User: The target is a BAH domain-containing protein from Fabeae.

Target sequence: MVKRWRGGWVRERRRRPPFSSVHRRASRPRSTSNTNYITPDSGSAAFNFTSQEGGTLSRITMTMIIEEEPKTVEFKWGIKRGKGGKKGNMQFYESFTLNGVDYALFDTVYIKNGAQPEPHIGKIIKIWKTPSEKSRKIKVQRFVRPCEISKLLTGIKIYYNELFLTCGDCTELATINPLESITGKCNVVCISKDSRNPQPSDVAFRKASFVFYRYFDVGQRKIVDEVDDKIAGIDVKNFFNKTA

Starting minibinder: SEILTLEQVEQLKAQGYAVFAQELKELEERMRTGGGEEREEAERAYRLVQKQIIAFQAMLRERMRAAEEAQ

In silico complex, binder last:
């Protein structure tokens, strides 16, 4: 396996000044848009940033396509899975639709990360509602980003898009989140050579948003290369690539 | 499009996250303090910013891939 990227950015040559607005009190007129936001009529967003290289400043514009957000959040339950909980008062589901997107058990999703802009990433392992509050819940097995475990990654080569699947013998291995905290689907490909893992094609590997082949044992707080037949009581095949 | 260096991608990431963090903070305040239509508009805007963040990160990953290949 070729490793292309370390857990940190390039080595710090010199302390860079923090990103600062060299914004004078006499700022540019507000009538000209130069901000990072969606234009309603195009479904695209432009982001302007200032690049500094060798004492030269330049302004670079990046364009992204963003789907228009509906005025109301649409939600529909999918296939029922059964009931559970202490008094059988929790309804479990196999799927749901949120804002026009269909989700199912073992989909990988982005999860809102409090006030932080970088979302969490996790695989849905349970979907349910409780009757008393009409609250909609998911339980996710988290992937961790290199920055979340950077102390364990010193001297270890990592892919630029690598994640680590949480595992281990821990009673709270997965997290419970409001279902509405999902912000979208996430394409994560397992590149482990484990014989239980369907091997991805070269195309699937190149198109992957993220990859993983290593695990973070939460209880032992260490990186491991192999996992047993189950993670959190769930057959490990549900964490590997799907079969065709 | 143009090939950024890894240093430029890091600059882009830092500036983008600073903007998004400020926007999320402002929208969270409006959702907490607003009522009726103002709160609903802020909630919709908040979801749009989350989608912008996802798209921004996809762009960052592509720029990092391109920068590595150019080395």
């Amino acid at each position: 396996m070729v490793k292309r990227w370390r857990g940190g950015w390039v080595r710090e040559r010199r302390r860079r000044p923090p990103f600062s607005s060299v914004h004078r009190r006499a700022s540019r007129p507000r009538s000209t848009s130069n901000t990072n936001y969606i234009t309603p009529d195009s479904g695209s967003a432009a982001f302007n940033f200032t690049s500094q290289e060798g004492g030269t400043l330049s302004r670079i514009t990046m364009t992204m396509i963003i789907e228009e957000e509906p005025k109301t959040v649409e939600f529909k339950w999918g296939i029922k899975r059964g009931k559970g909980g202490k008094k059988g008062n929790m309804q479990f589901y196999e799927s749901f639709t949120l804002n026009g997107v269909d989700y199912a058990l073992f989909d990988t999703v982005y999860i809102k990360n409090g006030a932080q802009p970088e979302p969490h990433i996790g695989k849905i392992i349970k979907i349910w509602k409780t009757p008393s509050e009409k609250s909609r819940k998911i339980k996710v097995q988290r992937f961790v980003r290199p920055c979340e475990i950077s102390k364990l990654l010193t001297g270890i080569k990592i892919y630029y898009n690598e994640l680590f699947l949480t595992c281990g013998d821990c009673t709270e291995l997965a997290t419970i989140n409001p279902l509405e905290s999902i912000t979208g689907k996430c394409n994560v490909v397992c590149i482990s050579k484990d014989s239980r893992n369907p091997q991805p094609s070269d195309v699937a590997f190149r198109k992957a948003s993220f990859v993983f082949y290593r695990y973070f044992d939460v209880g032992q707080r260490k990186i491991v290369d192999e996992v047993d037949d189950k993670i959190a009581g769930i057959d490990v095949k549900n964490f590997f690539n799907k079969t065709a | 499009s143009e090939i950024l260096t890894l240093e430029q991608v890091e600059q882009l990431k830092a500036q983008g996250y600073a903007v998004f963090a400020q926007e999320l903070k402002e929208l969270e305040e409006r959702m907490r303090t607003g009522g009726g239509e103002e709160r609903e508009e802020a909630e919709r805007a908040y979801r749009l910013v989350q989608k912008q963040i996802i798209a921004f990160q996809a762009m960052l990953r592509e720029r990092m891939r391109a920068a590595e290949e150019a080395q």

Model: Every structure and binding outcome here is computed, not measured.

User: The binder's Ala21, in helix 1, rests against target Pro117. Does Ala21→Ile enhance predicted affinity?

Model: No, it is greatly diminished. The mutant cannot be placed reliably on the target, so its contacts are unknown. A branched side chain may be too bulky beside that proline.

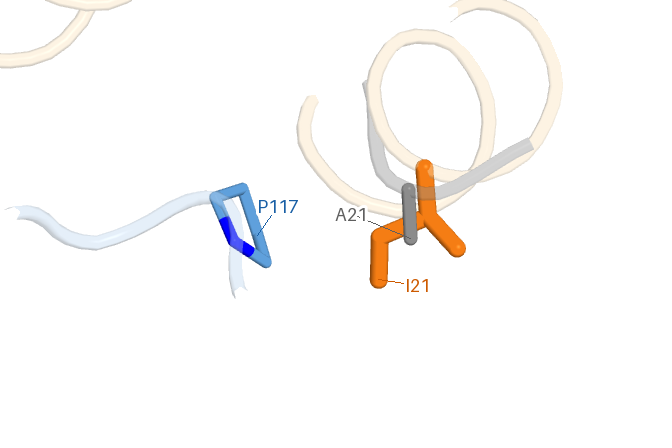
Ala21→Ile overlaid on the earlier pose beside Pro117, with the old side chain gray, the new orange and target residues blue. In every panel, a dashed line is a polar contact in that particular model; the text follows the consensus of the predictions, so the two can differ.

User: Glu68, near the end of helix 2, grazes target Arg4, Trp5 and Tyr160. Would Glu68→Leu improve the binder?

Model: Yes, a large predicted improvement, and this becomes the working design. Leu68 packs against target Tyr160, whose aromatic ring probably suits a hydrophobic neighbor better than a carboxylate.

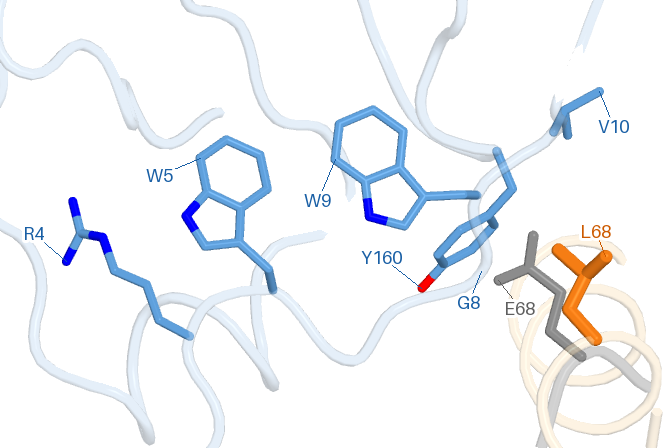
Glu68→Leu among target Arg4, Trp5, Val10 and Tyr160.

User: Gln50 in helix 2 touches target Thr183. Is the Gln50→Trp mutant worse at binding than the working design?

Model: Yes, it is predicted to be worse. Tryptophan adds target Lys112, Pro117 and Pro119, but the binder shifts, and its Arg44 and Tyr46 lose hydrogen bonds to the target backbone. Accommodating the ring seems to cost more than it gains.

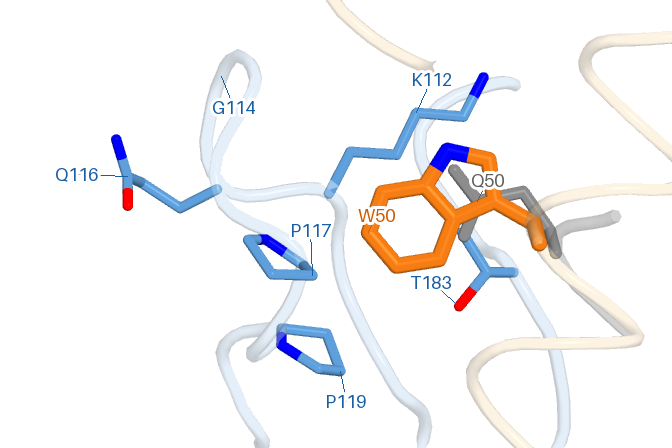
Gln50→Trp near target Lys112, Pro117, Pro119 and Thr183.

User: Gln11 in helix 1 hydrogen-bonds to the backbone of target Gln52, and Phe56 in helix 2 contacts target Phe47 and Met64. Does Gln11→His with Phe56→Leu bind better or worse?

Model: Much worse; predicted binding drops. His11 loses the hydrogen bond, and Leu56 moves to target Phe49 and Met62 as the binder shifts. Losing aromatic packing on Phe47 may matter, though either mutation could be responsible.

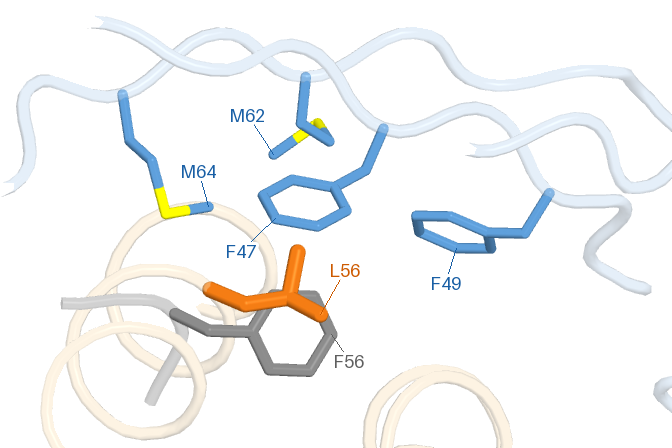
Phe56→Leu with target Phe47, Phe49, Met62 and Met64.

User: In helix 2, Lys51 touches target Ile66 and forms a salt bridge with Glu69, while Ile53 meets target Pro117. How does predicted affinity change with Lys51→Glu and Ile53→Val?

Model: It falls. Val53 keeps the proline contact, but Glu51 moves to target Pro70 and Lys71, hydrogen-bonding to the latter's backbone. Reversing the charge beside Glu69 is a plausible cause, although the smaller valine may contribute.

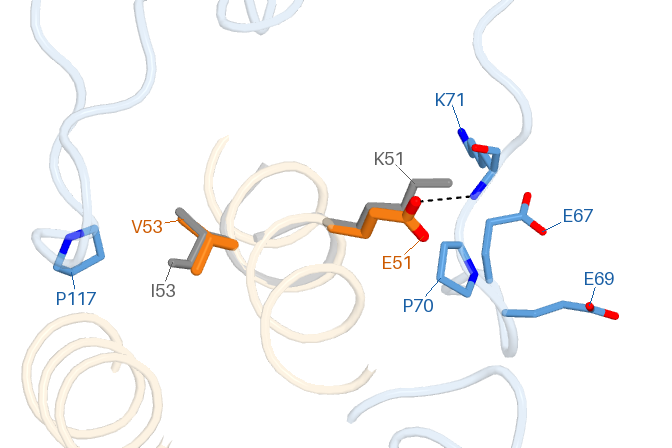
Lys51→Glu and Ile53→Val near target Glu69, Lys71 and Pro117, with the old binder overlaid on the new pose.

User: Arg44 in helix 2 lies against target Pro70 and Lys71 and hydrogen-bonds to the Glu69 backbone. Does Arg44→Asn enhance affinity?

Model: No, predicted affinity is diminished. Asn44 only brushes target Lys71, and is probably too short to hold this loop.

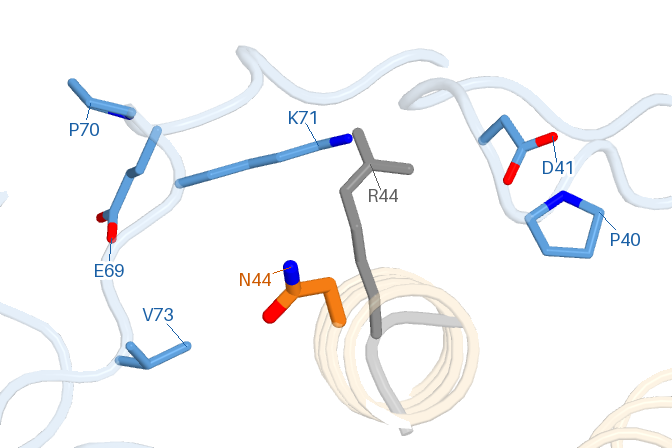
Arg44→Asn beside target Glu69, Pro70 and Lys71.

User: Leu6 and Ala14 in helix 1 make no lasting target contact. Would Leu6→Pro with Ala14→Gln be an improvement?

Model: Yes, a predicted improvement, and both join the working design. Neither new residue engages the target. The binder shifts, bringing its Phe20 onto target Pro117 and costing its Arg44 a hydrogen bond, but the contacts do not clearly explain the gain.

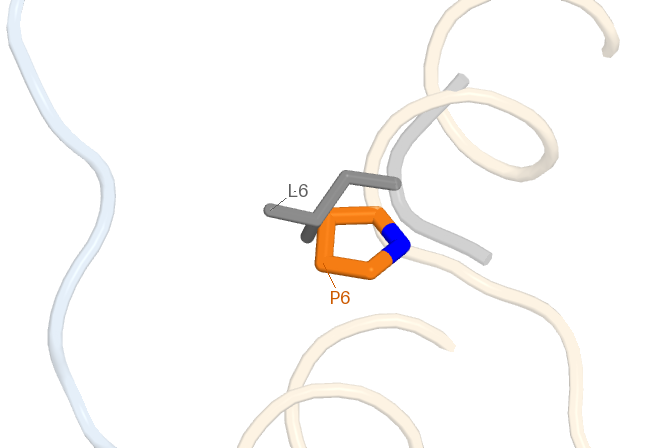
Leu6→Pro, with no target residue close enough to show.

User: Leu4, in a binder loop, grazes target Ile60. Arg47 in helix 2 forms a salt bridge with target Glu69 and hydrogen-bonds to the Pro70 backbone. Is Leu4→Tyr with Arg47→Lys worse?

Model: Yes, far worse in the predictions. Tyr4 has no stable partner, and Lys47 scarcely reaches target Val73. Lysine keeps the charge but may not reproduce arginine's hydrogen bonding, though this pair cannot assign blame.

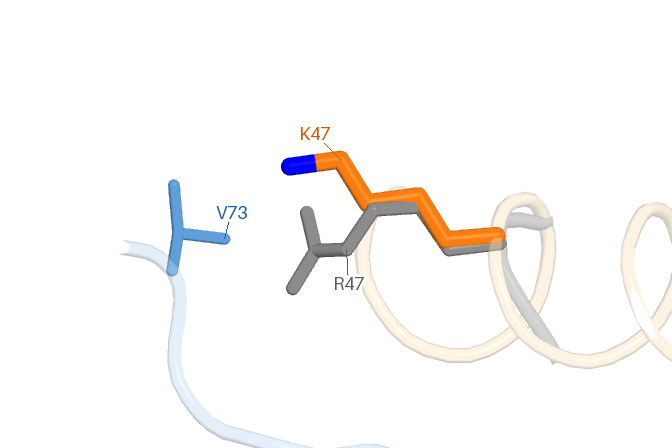
Arg47→Lys near target Val73, with the old binder overlaid on the new pose.

User: Gln57 in helix 2 lightly touches target Pro117, Glu118, Pro119 and Arg145. Before I order Gln57→Lys, does it bind better or worse?

Model: Worse; predicted binding drops sharply. Lys57 gains a salt bridge with target Glu118 but sits near positively charged Arg145, and binder Arg61 leaves target Phe210. Repulsion may outweigh the new attraction.

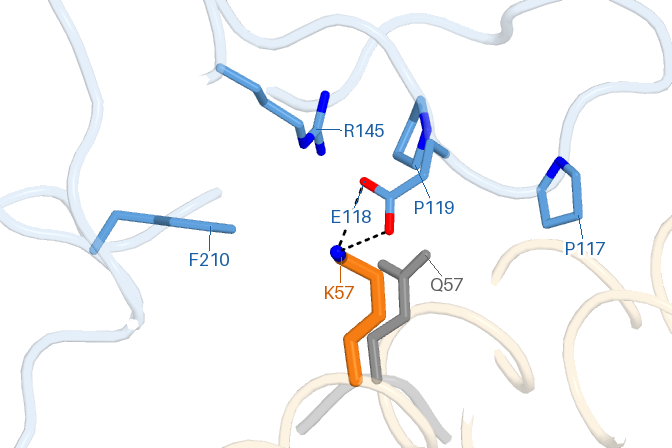
Gln57→Lys with target Glu118, Arg145 and Phe210.

User: Gln22 in helix 1 has no consistent target contact. What does Gln22→Ala do to predicted affinity?

Model: It holds steady, and the working design is unchanged. The pose shifts, but alanine also stays off the target, suggesting this side chain contributes little.

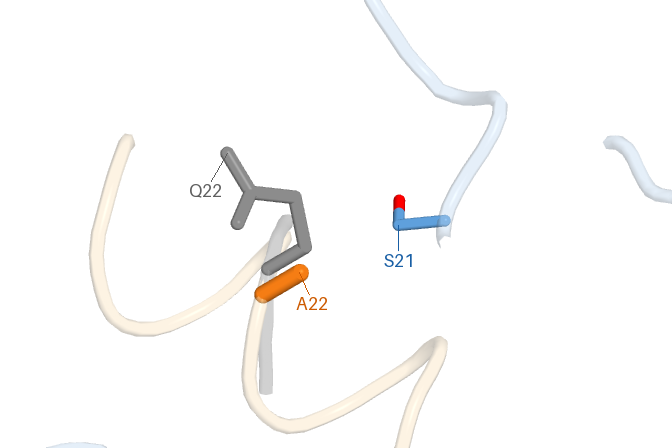
Gln22→Ala near target Ser21.

User: Leu4 grazes target Ile60, while Glu10 in helix 1 has no regular partner. Does Leu4→Tyr with Glu10→Asp enhance affinity?

Model: No, predicted affinity is comparable, and neither is kept. Tyr4 settles against target Ile60, while Asp10 remains free. Tolerance of tyrosine here suggests that Arg47→Lys drove the earlier loss.

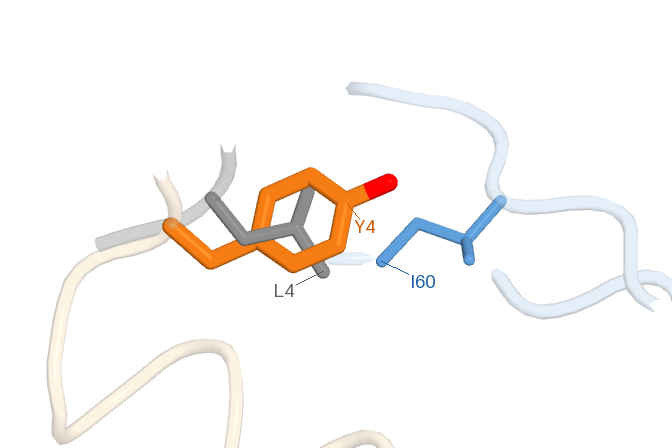
Leu4→Tyr beside target Ile60.

User: In helix 1, Gln8 skims target Ser51 and Gly16 skims target Phe47. Would Gln8→His with Gly16→Tyr improve the working design?

Model: No, it is predicted to be a lateral change and is not adopted. The binder takes a different pose, with neither new residue holding the target. The original light contacts probably add little.

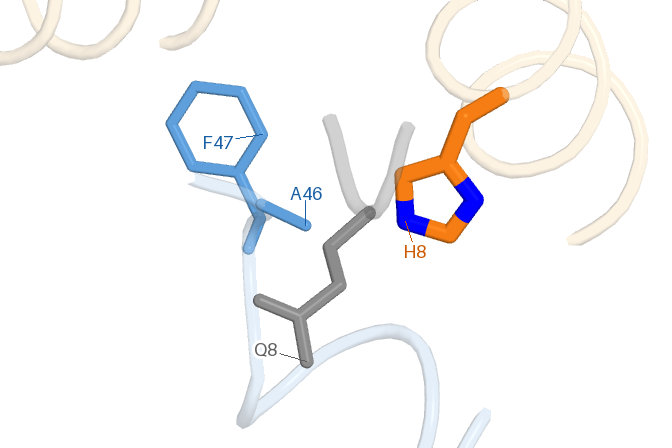
Gln8→His near target Ala46 and Phe47, with the old binder overlaid on the new pose.

User: Ala45 in helix 2 has no steady partner, and Gln57 still brushes target Pro117 through Pro119 and Arg145. Is Ala45→Gln with Gln57→Met worse?

Model: No, it is predicted to bind better, and both enter the working design. Met57 packs against target Tyr110 and Pro119, while Gln45 stays free. An uncharged, flexible side chain plausibly suits those rings without repelling Arg145, though methionine's effect is not isolated.

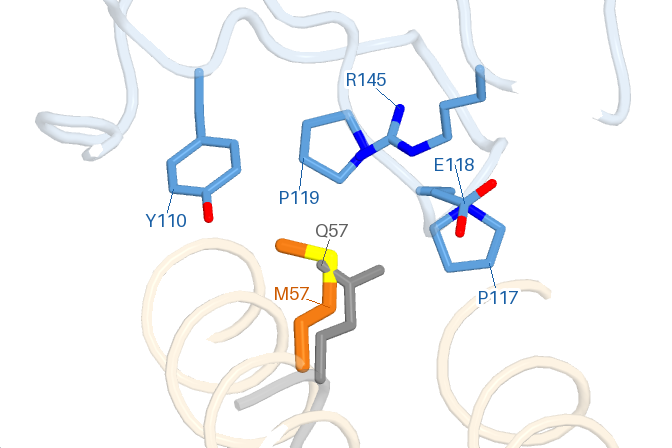
Gln57→Met with target Tyr110, Pro119 and Arg145.

User: Leu12 in helix 1 rests on target Phe49, and binder Lys51 pairs with target Glu69. Does Leu12→Thr with Lys51→Leu bind better or worse?

Model: Worse; predicted binding drops. Thr12 loses the aromatic neighbor, and Leu51 hardly reaches target Thr183. Lost hydrophobic packing, the missing salt bridge or both could account for it.

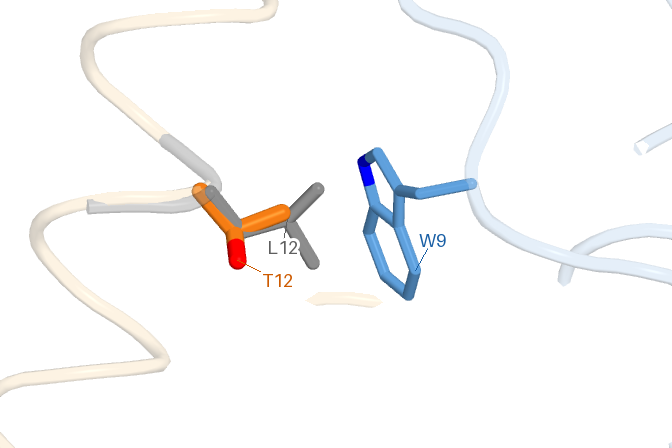
Leu12→Thr near target Trp9, with the old binder overlaid on the new pose.

User: Val19 in helix 1 has no persistent target contact in the working design. Describe the change in predicted affinity from Val19→Ile.

Model: It holds steady, so valine stays. Ile19 reaches target Phe49 while binder Phe56 loses target Phe47, perhaps an even trade.

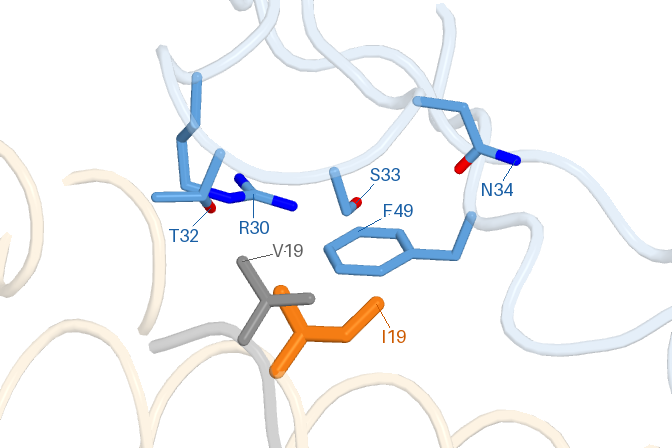
Val19→Ile near target Arg30, Asn34 and Phe49.

User: Glu10 remains free, while Arg47 pairs with target Glu69, touches Val73 and hydrogen-bonds to the Pro70 and Lys71 backbones. Does Glu10→Gln with Arg47→Asn enhance affinity?

Model: No, predicted affinity is comparable, and neither is carried forward. Gln10 stays free, while Asn47 touches target Glu69 and hydrogen-bonds to target Lys112. That bond may help compensate, so the salt bridge from this position appears replaceable.

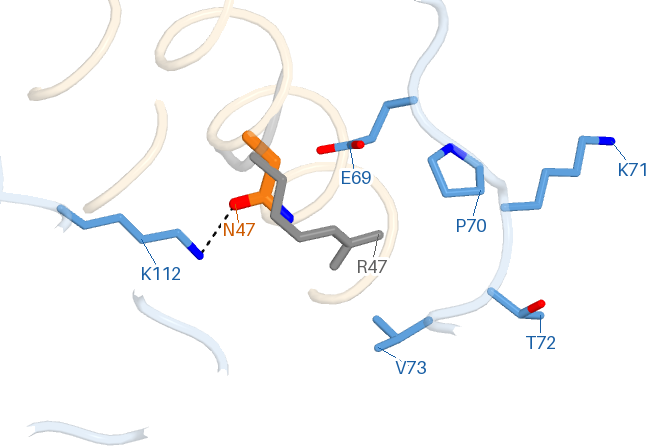
Arg47→Asn among target Glu69, Pro70, Lys71 and Lys112.

User: Ile54 in helix 2 sits against target Tyr110 and Thr183. Would Ile54→Phe improve the binder?

Model: No, a large predicted setback. Phe54 keeps target Tyr110 but exchanges Thr183 for Pro119, and binder Leu24 and Glu28 lose contacts with the target's Gly114–Ala115 stretch. The larger ring probably pushes the binder out of position.

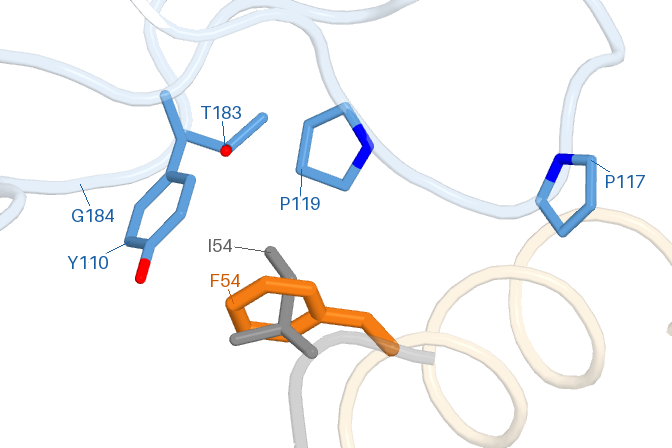
Ile54→Phe with target Tyr110, Pro119 and Thr183.

User: Which design is best overall?

Model: The one carrying Leu6→Pro, Ala14→Gln, Ala45→Gln, Gln57→Met and Glu68→Leu. It is predicted to bind far better than the start, with a confidently modelled interface.

Final sequence: SEILTPEQVEQLKQQGYAVFAQELKELEERMRTGGGEEREEAERQYRLVQKQIIAFMAMLRERMRAALEAQ

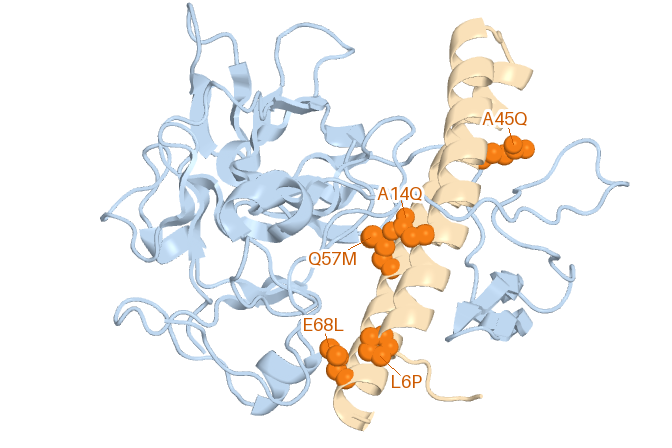
The final complex, with the target pale blue, the binder pale orange and side chains that differ from the start as orange spheres.

User: What does this target want from a binder?

Model: The predictions favor well-sized hydrophobic side chains along helix 2, most clearly Leu68 against target Tyr160 and Ile54 against target Tyr110 and Thr183. Paired mutations give more tentative support to Met57 on target Tyr110 and Pro119, Phe56 on target Phe47, and helix 1's Leu12 on target Phe49.

Along the target's Glu69–Lys71 loop, they favor a long Arg44 and probably a positive Lys51 on the binder. Binder position 47 accepts arginine or asparagine, while lysine looks doubtful.

They argue against extra bulk at binder positions 21, 50 and 54, a short side chain at 44, and lysine at 57 near target Arg145. Added contacts, even a salt bridge, do not by themselves raise predicted affinity: size and charge must suit the surrounding target residues.